# Fitting a nanobody to bacterial acylphosphatase

How does a binder grip a surface where greasy and charged side chains lie side by side? This site on bacterial acylphosphatase spans helix and strand, and any polar group buried there needs a partner to replace the water it loses. Every structure and binding outcome here is a computational prediction, and none comes from an assay.

Target: MIKAMHFLITGLVQGVGFRYATREKAQQLGICGWVKNRADGRVELWAEGNAVALDQLTIWLQQGPPAARVDHVTIERADIKQYTEFQIKELT

Starting nanobody: QVQLVESGGGMVQPGGSLRLSCAASGFTFSDYAMSWVRRAPGKGPEWVSYIDDRRGEQIYADSVKGRFTISRDNAKNTLYLQMNSLKPEDTALYYCARRGDDGSGNGFYWGQGTQVTVSS

Numbering is sequential along each chain, with no antibody scheme. Initially, the binder's framework rests against target Val52, Gln56, Ile59, Gln62 and Gln63, while its CDR3 loop reaches both helix and strands. All swaps are in the binder.

## Trial 1

Q: Could swapping arginine 55 to glycine weaken the interaction with the target?

A: Unlikely; predicted binding stays similar. Neither residue makes steady target contact from this CDR2 position, and the swap is set aside.

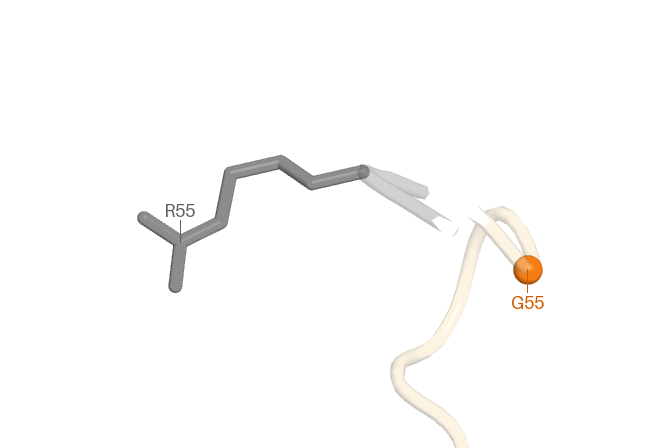
Arginine 55 to glycine, old binder overlaid on the new pose, with the old side chain gray and the new orange; target residues, blue in close-ups, are too distant to draw. Dashes in these pictures mark polar contacts in a single prediction; the description keeps to bonds found in a majority of the models.

## Trial 2

Q: Is binding enhanced by the glycine 105 to phenylalanine variant?

A: No, the prediction is essentially unaltered. In CDR3, a backbone hydrogen bond to target Thr74 gives way to packing against target His72. Elsewhere the loop gains hydrogen bonds but loses packing through its Asp101, so the changes may cancel. Gly105 stays.

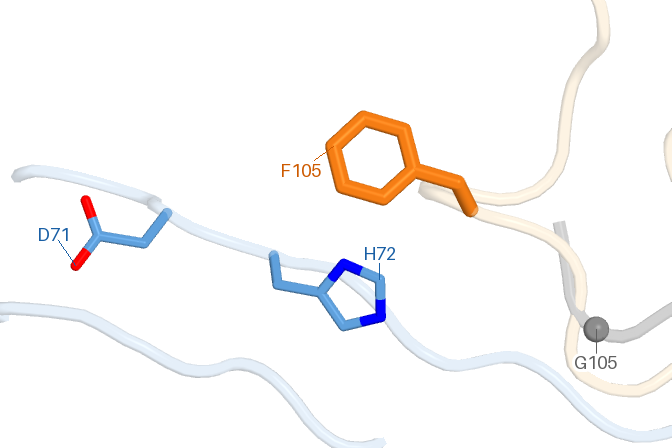
Glycine 105 to phenylalanine, overlaid on the new pose, beside target Asp71 and His72.

## Trial 3

Q: I'm curious: does swapping asparagine 106 to aspartate and glycine 107 to leucine hold the target more firmly than the running best does?

A: No, far less firmly in the model, so both are dropped. Binder Asn106 only grazes the target strand, while its neighbour Gly107 hydrogen-bonds to target Val73, backbone to backbone. The variant cannot be placed reliably. Leucine may crowd that close approach, but aspartate could also be responsible.

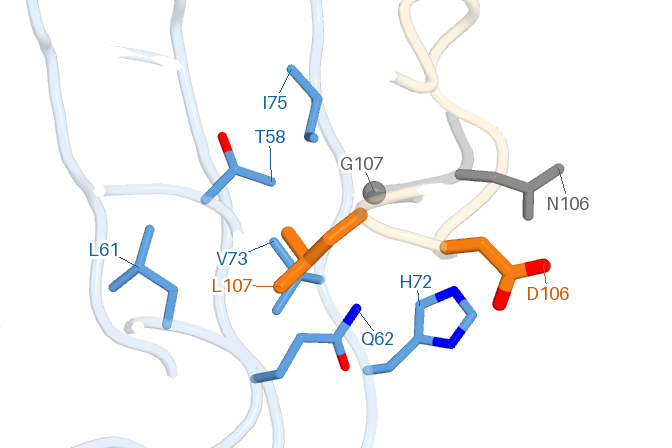
Asparagine 106 to aspartate and glycine 107 to leucine, near target Gln62, His72 and Val73.

## Trial 4

Q: Could phenylalanine 108 to threonine weaken the interaction?

A: Yes, it is predicted to weaken it greatly. This CDR3 ring lies against Asp55, Thr58 and Ile59 of the target helix; with threonine, no dependable pose emerges. A short, polar side chain probably cannot cover that patch. Phe108 stays.

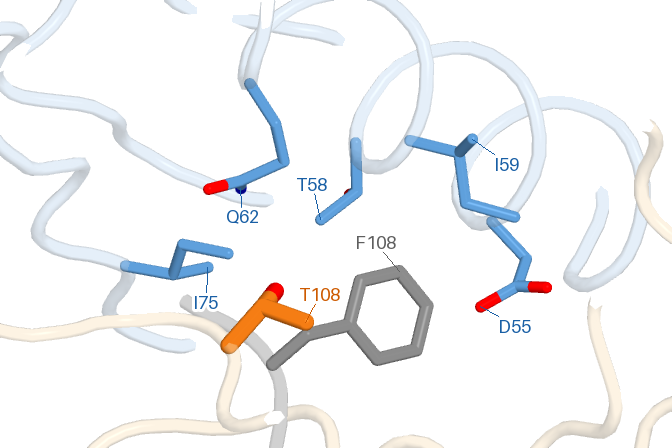
Phenylalanine 108 to threonine, facing target Asp55, Thr58 and Ile59.

## Trial 5

Q: Is binding enhanced by glycine 105 to proline?

A: No, computed binding is about the same, and the running best stands. The backbone hydrogen bond to target Thr74 is replaced by one to the backbone of target Val73, suggesting that the loop can meet this strand in more than one way.

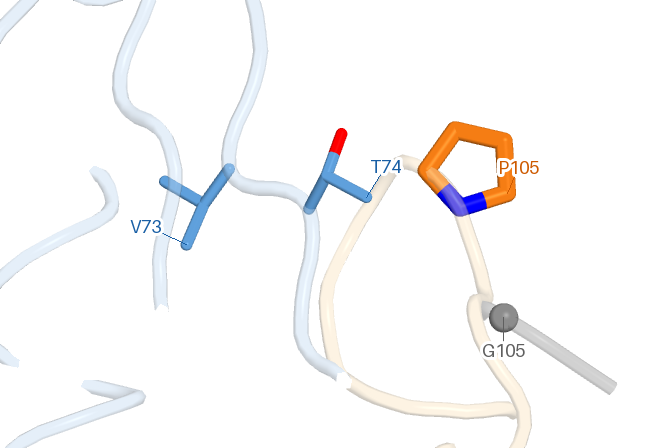
Glycine 105 to proline, overlaid on the new pose, beside target Val73 and Thr74.

## Trial 6

Q: What do you think: do tyrosine 50 to phenylalanine and glycine 107 to valine leave the target more firmly bound?

A: No, far less firmly by prediction; neither is kept. Beforehand, binder Tyr50 touches target Val52 and binder Gly107 bonds to the backbone of target Val73. Afterwards, the pose is uncertain. Both variants replacing Gly107 fare badly, hinting at little room there, although neither isolates that swap.

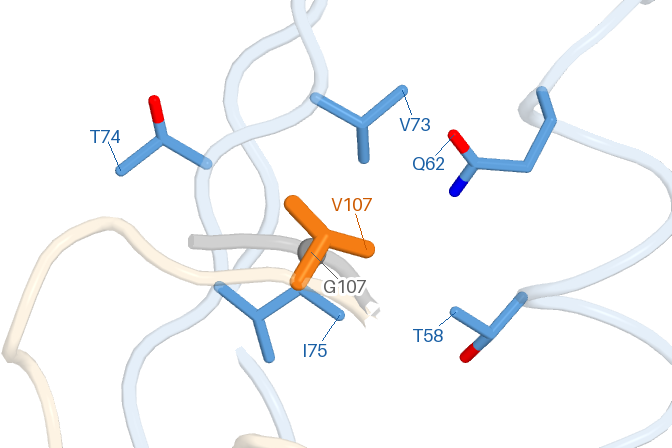
Glycine 107 to valine, among target Thr58, Gln62, Val73 and Ile75.

## Trial 7

Q: Could alanine 33 to aspartate, with arginine 54 to lysine, weaken the interaction?

A: Unlikely; the pair is expected to strengthen it and joins the running best. In CDR1, Asp33 brushes target Lys3 and Ala51, where alanine has no steady contact. CDR2 position 54 has none before or after. Binder Ser35, Gly105 and Asn106 gain hydrogen bonds to target Asp55, His72 and Gln62, respectively. Attraction to the target's lysine may help, but neither swap can take sole credit.

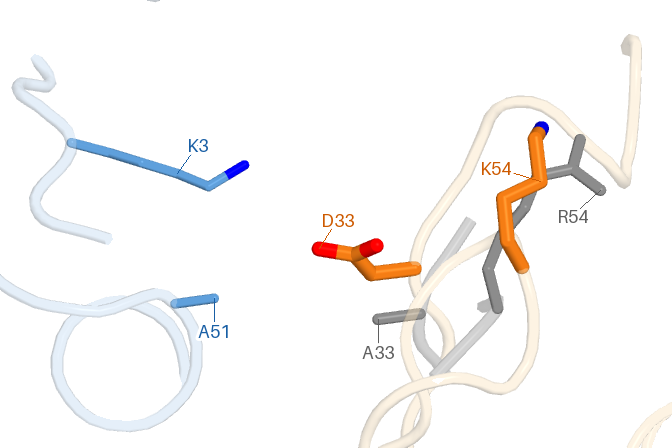
Alanine 33 to aspartate and arginine 54 to lysine, with target Lys3 and Ala51.

## Trial 8

Q: Is binding enhanced by glycine 103 to arginine?

A: No, predicted binding is sharply diminished. In CDR3, Gly103 pairs its backbone with that of target Ile75, whereas the arginine variant finds no convincing placement. That pairing may depend on glycine's smallness or flexibility. Gly103 stays.

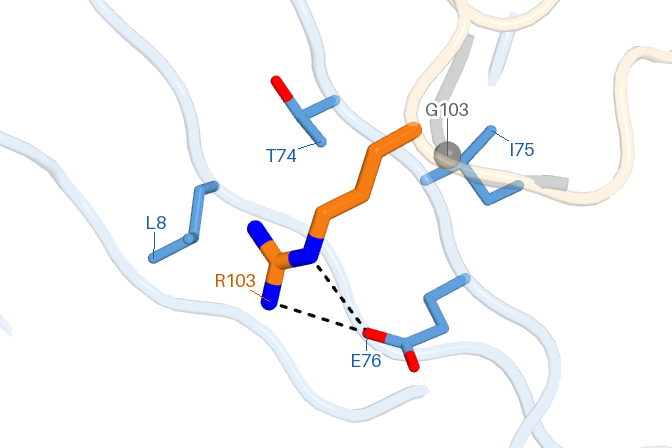
Glycine 103 to arginine, near target Thr74, Ile75 and Glu76.

## Trial 9

Q: I'd welcome your view: do aspartate 102 to asparagine and phenylalanine 108 to histidine give a firmer hold than the running best?

A: No, the modelled hold is far weaker, and both are discarded. Binder Asp102 only skims target Ile75 and Arg77, while binder Phe108 covers the helix. The variant has no trustworthy pose. Histidine's polarity is a plausible cause, echoing threonine, though the swaps are not separated.

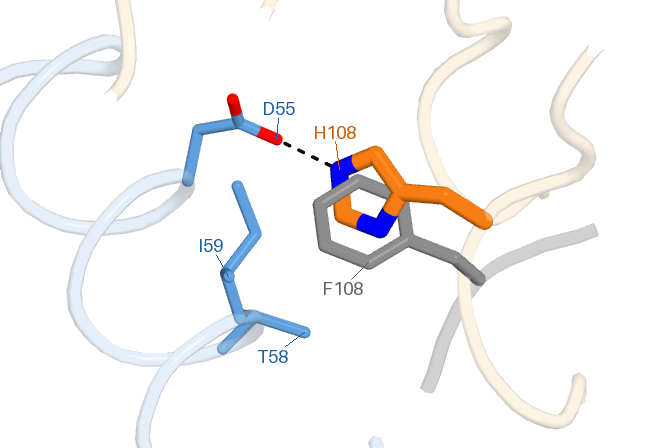
Phenylalanine 108 to histidine, beside target Asp55, Thr58 and Ile59.

## Trial 10

Q: Could aspartate 102 to tyrosine weaken the interaction?

A: Yes, weaker binding is predicted, so Asp102 stays. Tyrosine turns a glancing contact into packing against target Ile75, Glu76 and Arg77, and the loop gains backbone hydrogen bonds. However, binder Ser35 loses its bond to target Asp55, and binder Tyr50 leaves target Ala51. Gains along the strand may come at the helix's expense.

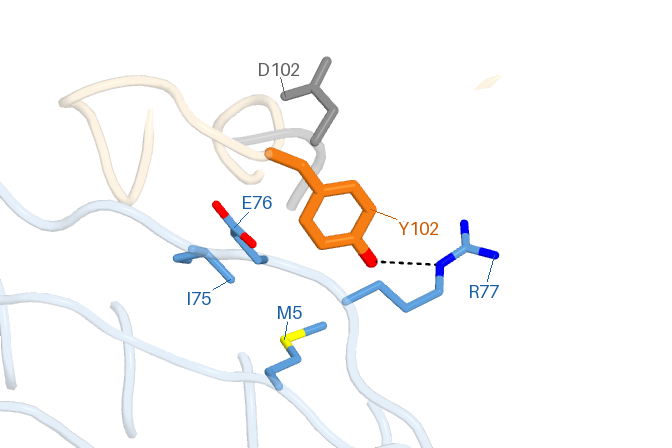
Aspartate 102 to tyrosine, with target Met5, Ile75, Glu76 and Arg77.

## Trial 11

Q: Is binding enhanced by swapping the binder's isoleucine 59 to valine?

A: Yes, computed binding is enhanced, and valine is carried forward. Both side chains rest against target Val52 from CDR2. Valine, one carbon smaller, may fit more easily, but the contacts do not explain the gain.

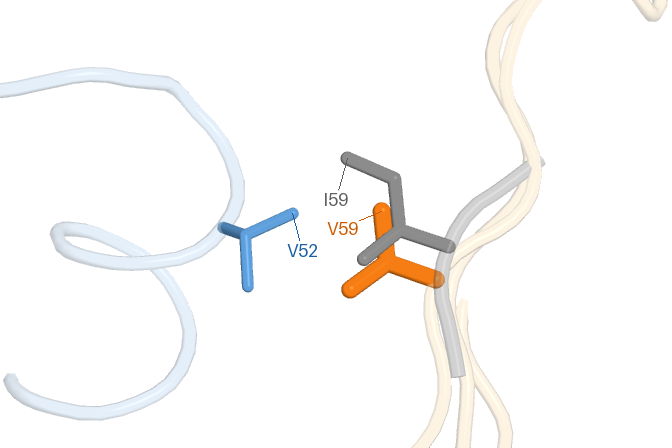
Isoleucine 59 to valine, beside target Val52.

## Trial 12

Q: I wonder, does glycine 103 to asparagine leave the target more firmly bound?

A: No, much less firmly in the prediction, so glycine remains. The backbone bond to target Ile75 disappears, and asparagine merely grazes target Glu76. Binder Asp101 also loses packing on target Met5 and a backbone bond to target Arg77. Even a modest side chain seems to unseat this stretch.

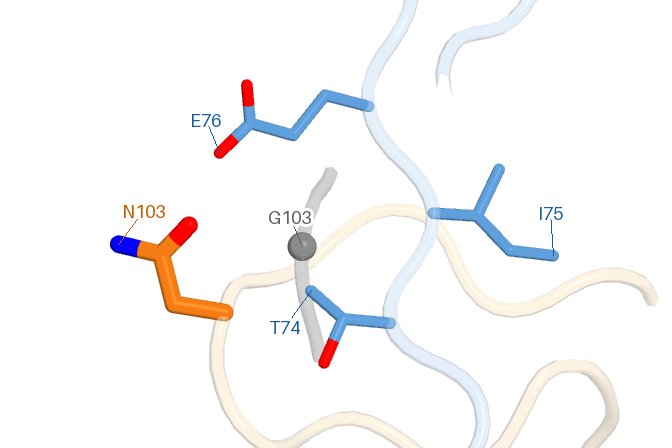
Glycine 103 to asparagine, near target Thr74, Ile75 and Glu76.

## Trial 13

Q: Could phenylalanine 108 to leucine weaken the interaction?

A: Unlikely; it is predicted to strengthen it, and leucine enters the running best. It keeps the ring's contacts with target Thr58 and Ile59 and trades target Asp55 for Gln62. Binder Tyr50 now meets target Asp55, while binder Asp101 gains packing on target Ile75 but loses its backbone bond to target Arg77. Considering threonine and histidine too, this position appears to need hydrophobic bulk, with no requirement for a ring.

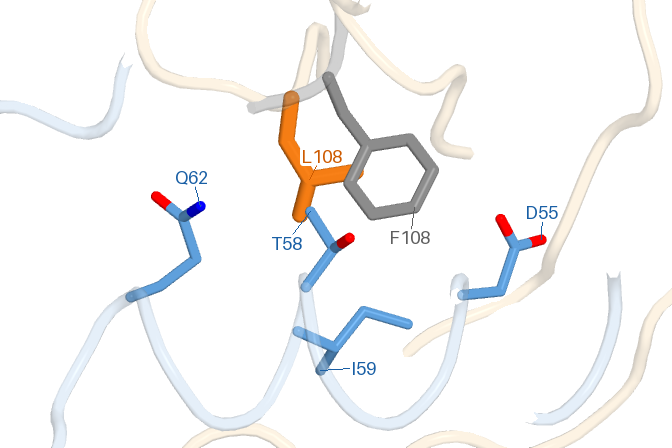
Phenylalanine 108 to leucine, facing target Asp55, Thr58, Ile59 and Gln62.

## Trial 14

Q: Is binding enhanced by asparagine 106 to phenylalanine?

A: No, modelled binding is greatly diminished. In the running best, Asn106 now hydrogen-bonds to target Gln62, His72 and the Val73 backbone. Phenylalanine lies instead against target Ile75, Glu76 and Arg77, and binder Asp101 loses packing. The ring's contacts apparently cannot repay the lost polar network. Asn106 stays.

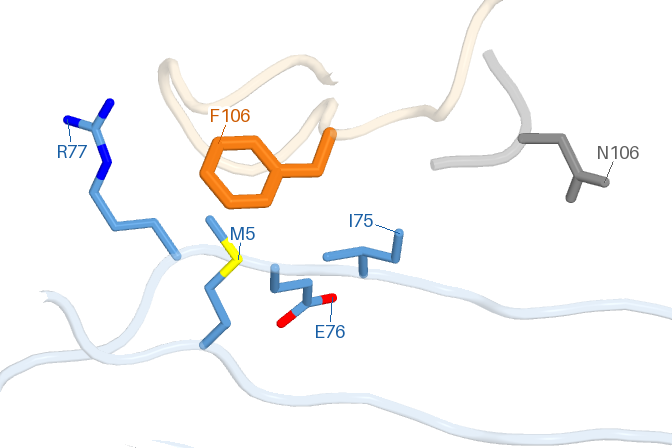
Asparagine 106 to phenylalanine, overlaid on the new pose, with target Met5, Ile75, Glu76 and Arg77.

## Trial 15

Q: What is your sense: do glycine 103 to tyrosine and asparagine 106 to serine hold the target more firmly than the running best does?

A: No, less firmly by prediction, and neither is retained. Tyrosine leans on target Glu76 in place of glycine's backbone bond to target Ile75. Serine scarcely reaches target Val73 and loses asparagine's hydrogen bonds. Binder Asp101 also loses packing on target Met5, Ile75 and Arg77. Either swap could account for the decline.

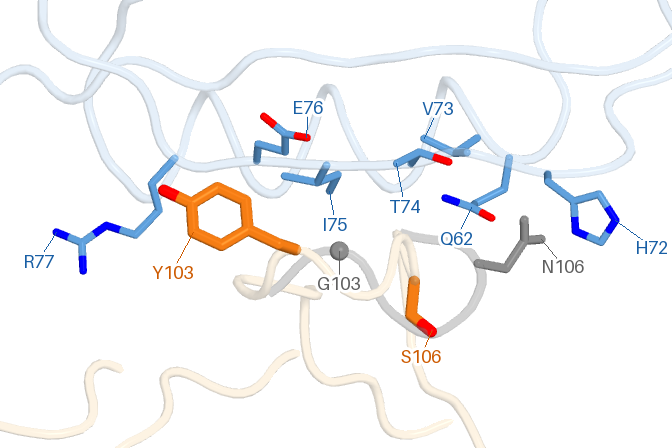
Glycine 103 to tyrosine and asparagine 106 to serine, near target Gln62, Val73, Ile75 and Glu76.

## Trial 16

Q: Could arginine 55 to glycine weaken the interaction in the present running best?

A: Unlikely; it is expected to strengthen it, and the swap is kept. Neither residue steadily touches the target, though binder Asp101 gains a backbone hydrogen bond to target Arg77. The same swap is neutral in trial 1, so its effect may depend on the intervening swaps; the contacts do not show how.

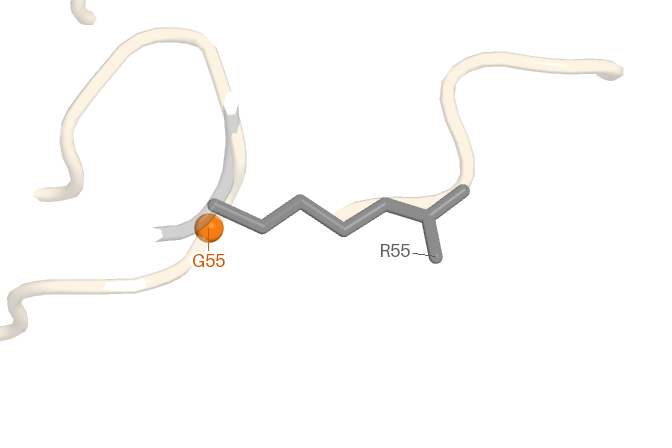
Arginine 55 to glycine, with no target residue near enough to draw.

## What the predictions favor

The overall best carries alanine 33 to aspartate, arginine 54 to lysine, arginine 55 to glycine, isoleucine 59 to valine and phenylalanine 108 to leucine. Its predicted binding is far better than the starting design's, and its interface is confidently modelled.

Final nanobody: QVQLVESGGGMVQPGGSLRLSCAASGFTFSDYDMSWVRRAPGKGPEWVSYIDDKGGEQVYADSVKGRFTISRDNAKNTLYLQMNSLKPEDTALYYCARRGDDGSGNGLYWGQGTQVTVSS

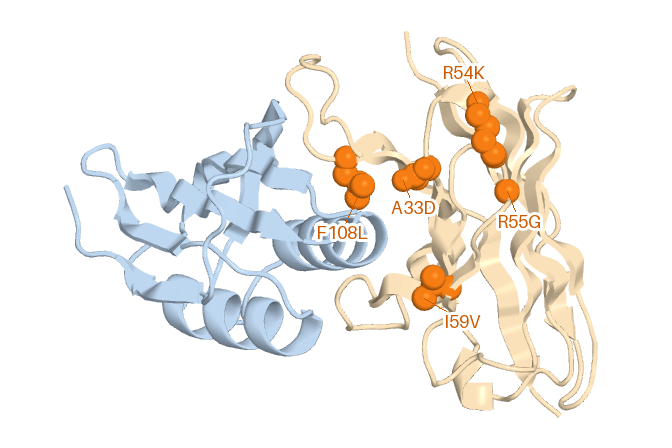
The final complex, target pale blue and binder pale orange, with side chains that differ from the start as orange spheres.

Along the helix, the predictions favor hydrophobic cover: binder Leu108 over target Thr58, Ile59 and Gln62, and binder Val59 and Tyr50 against target Val52. Framework Val37, Pro45, Trp47 and Trp110 extend that cover. Binder Arg99 and Ser35 partner target Asp55, and binder Asp101 forms a salt bridge with target Arg77, although no swap tests these framework or polar positions.

Along the strand, they favor close backbone contact, with glycine at binder position 103, probably glycine at 107, and a hydrogen-bonding asparagine at 106; position 105 tolerates phenylalanine or proline. They disfavor small or polar replacements at binder position 108, and aromatic rings at 102 or 106 that gain packing while existing hydrogen bonds are lost.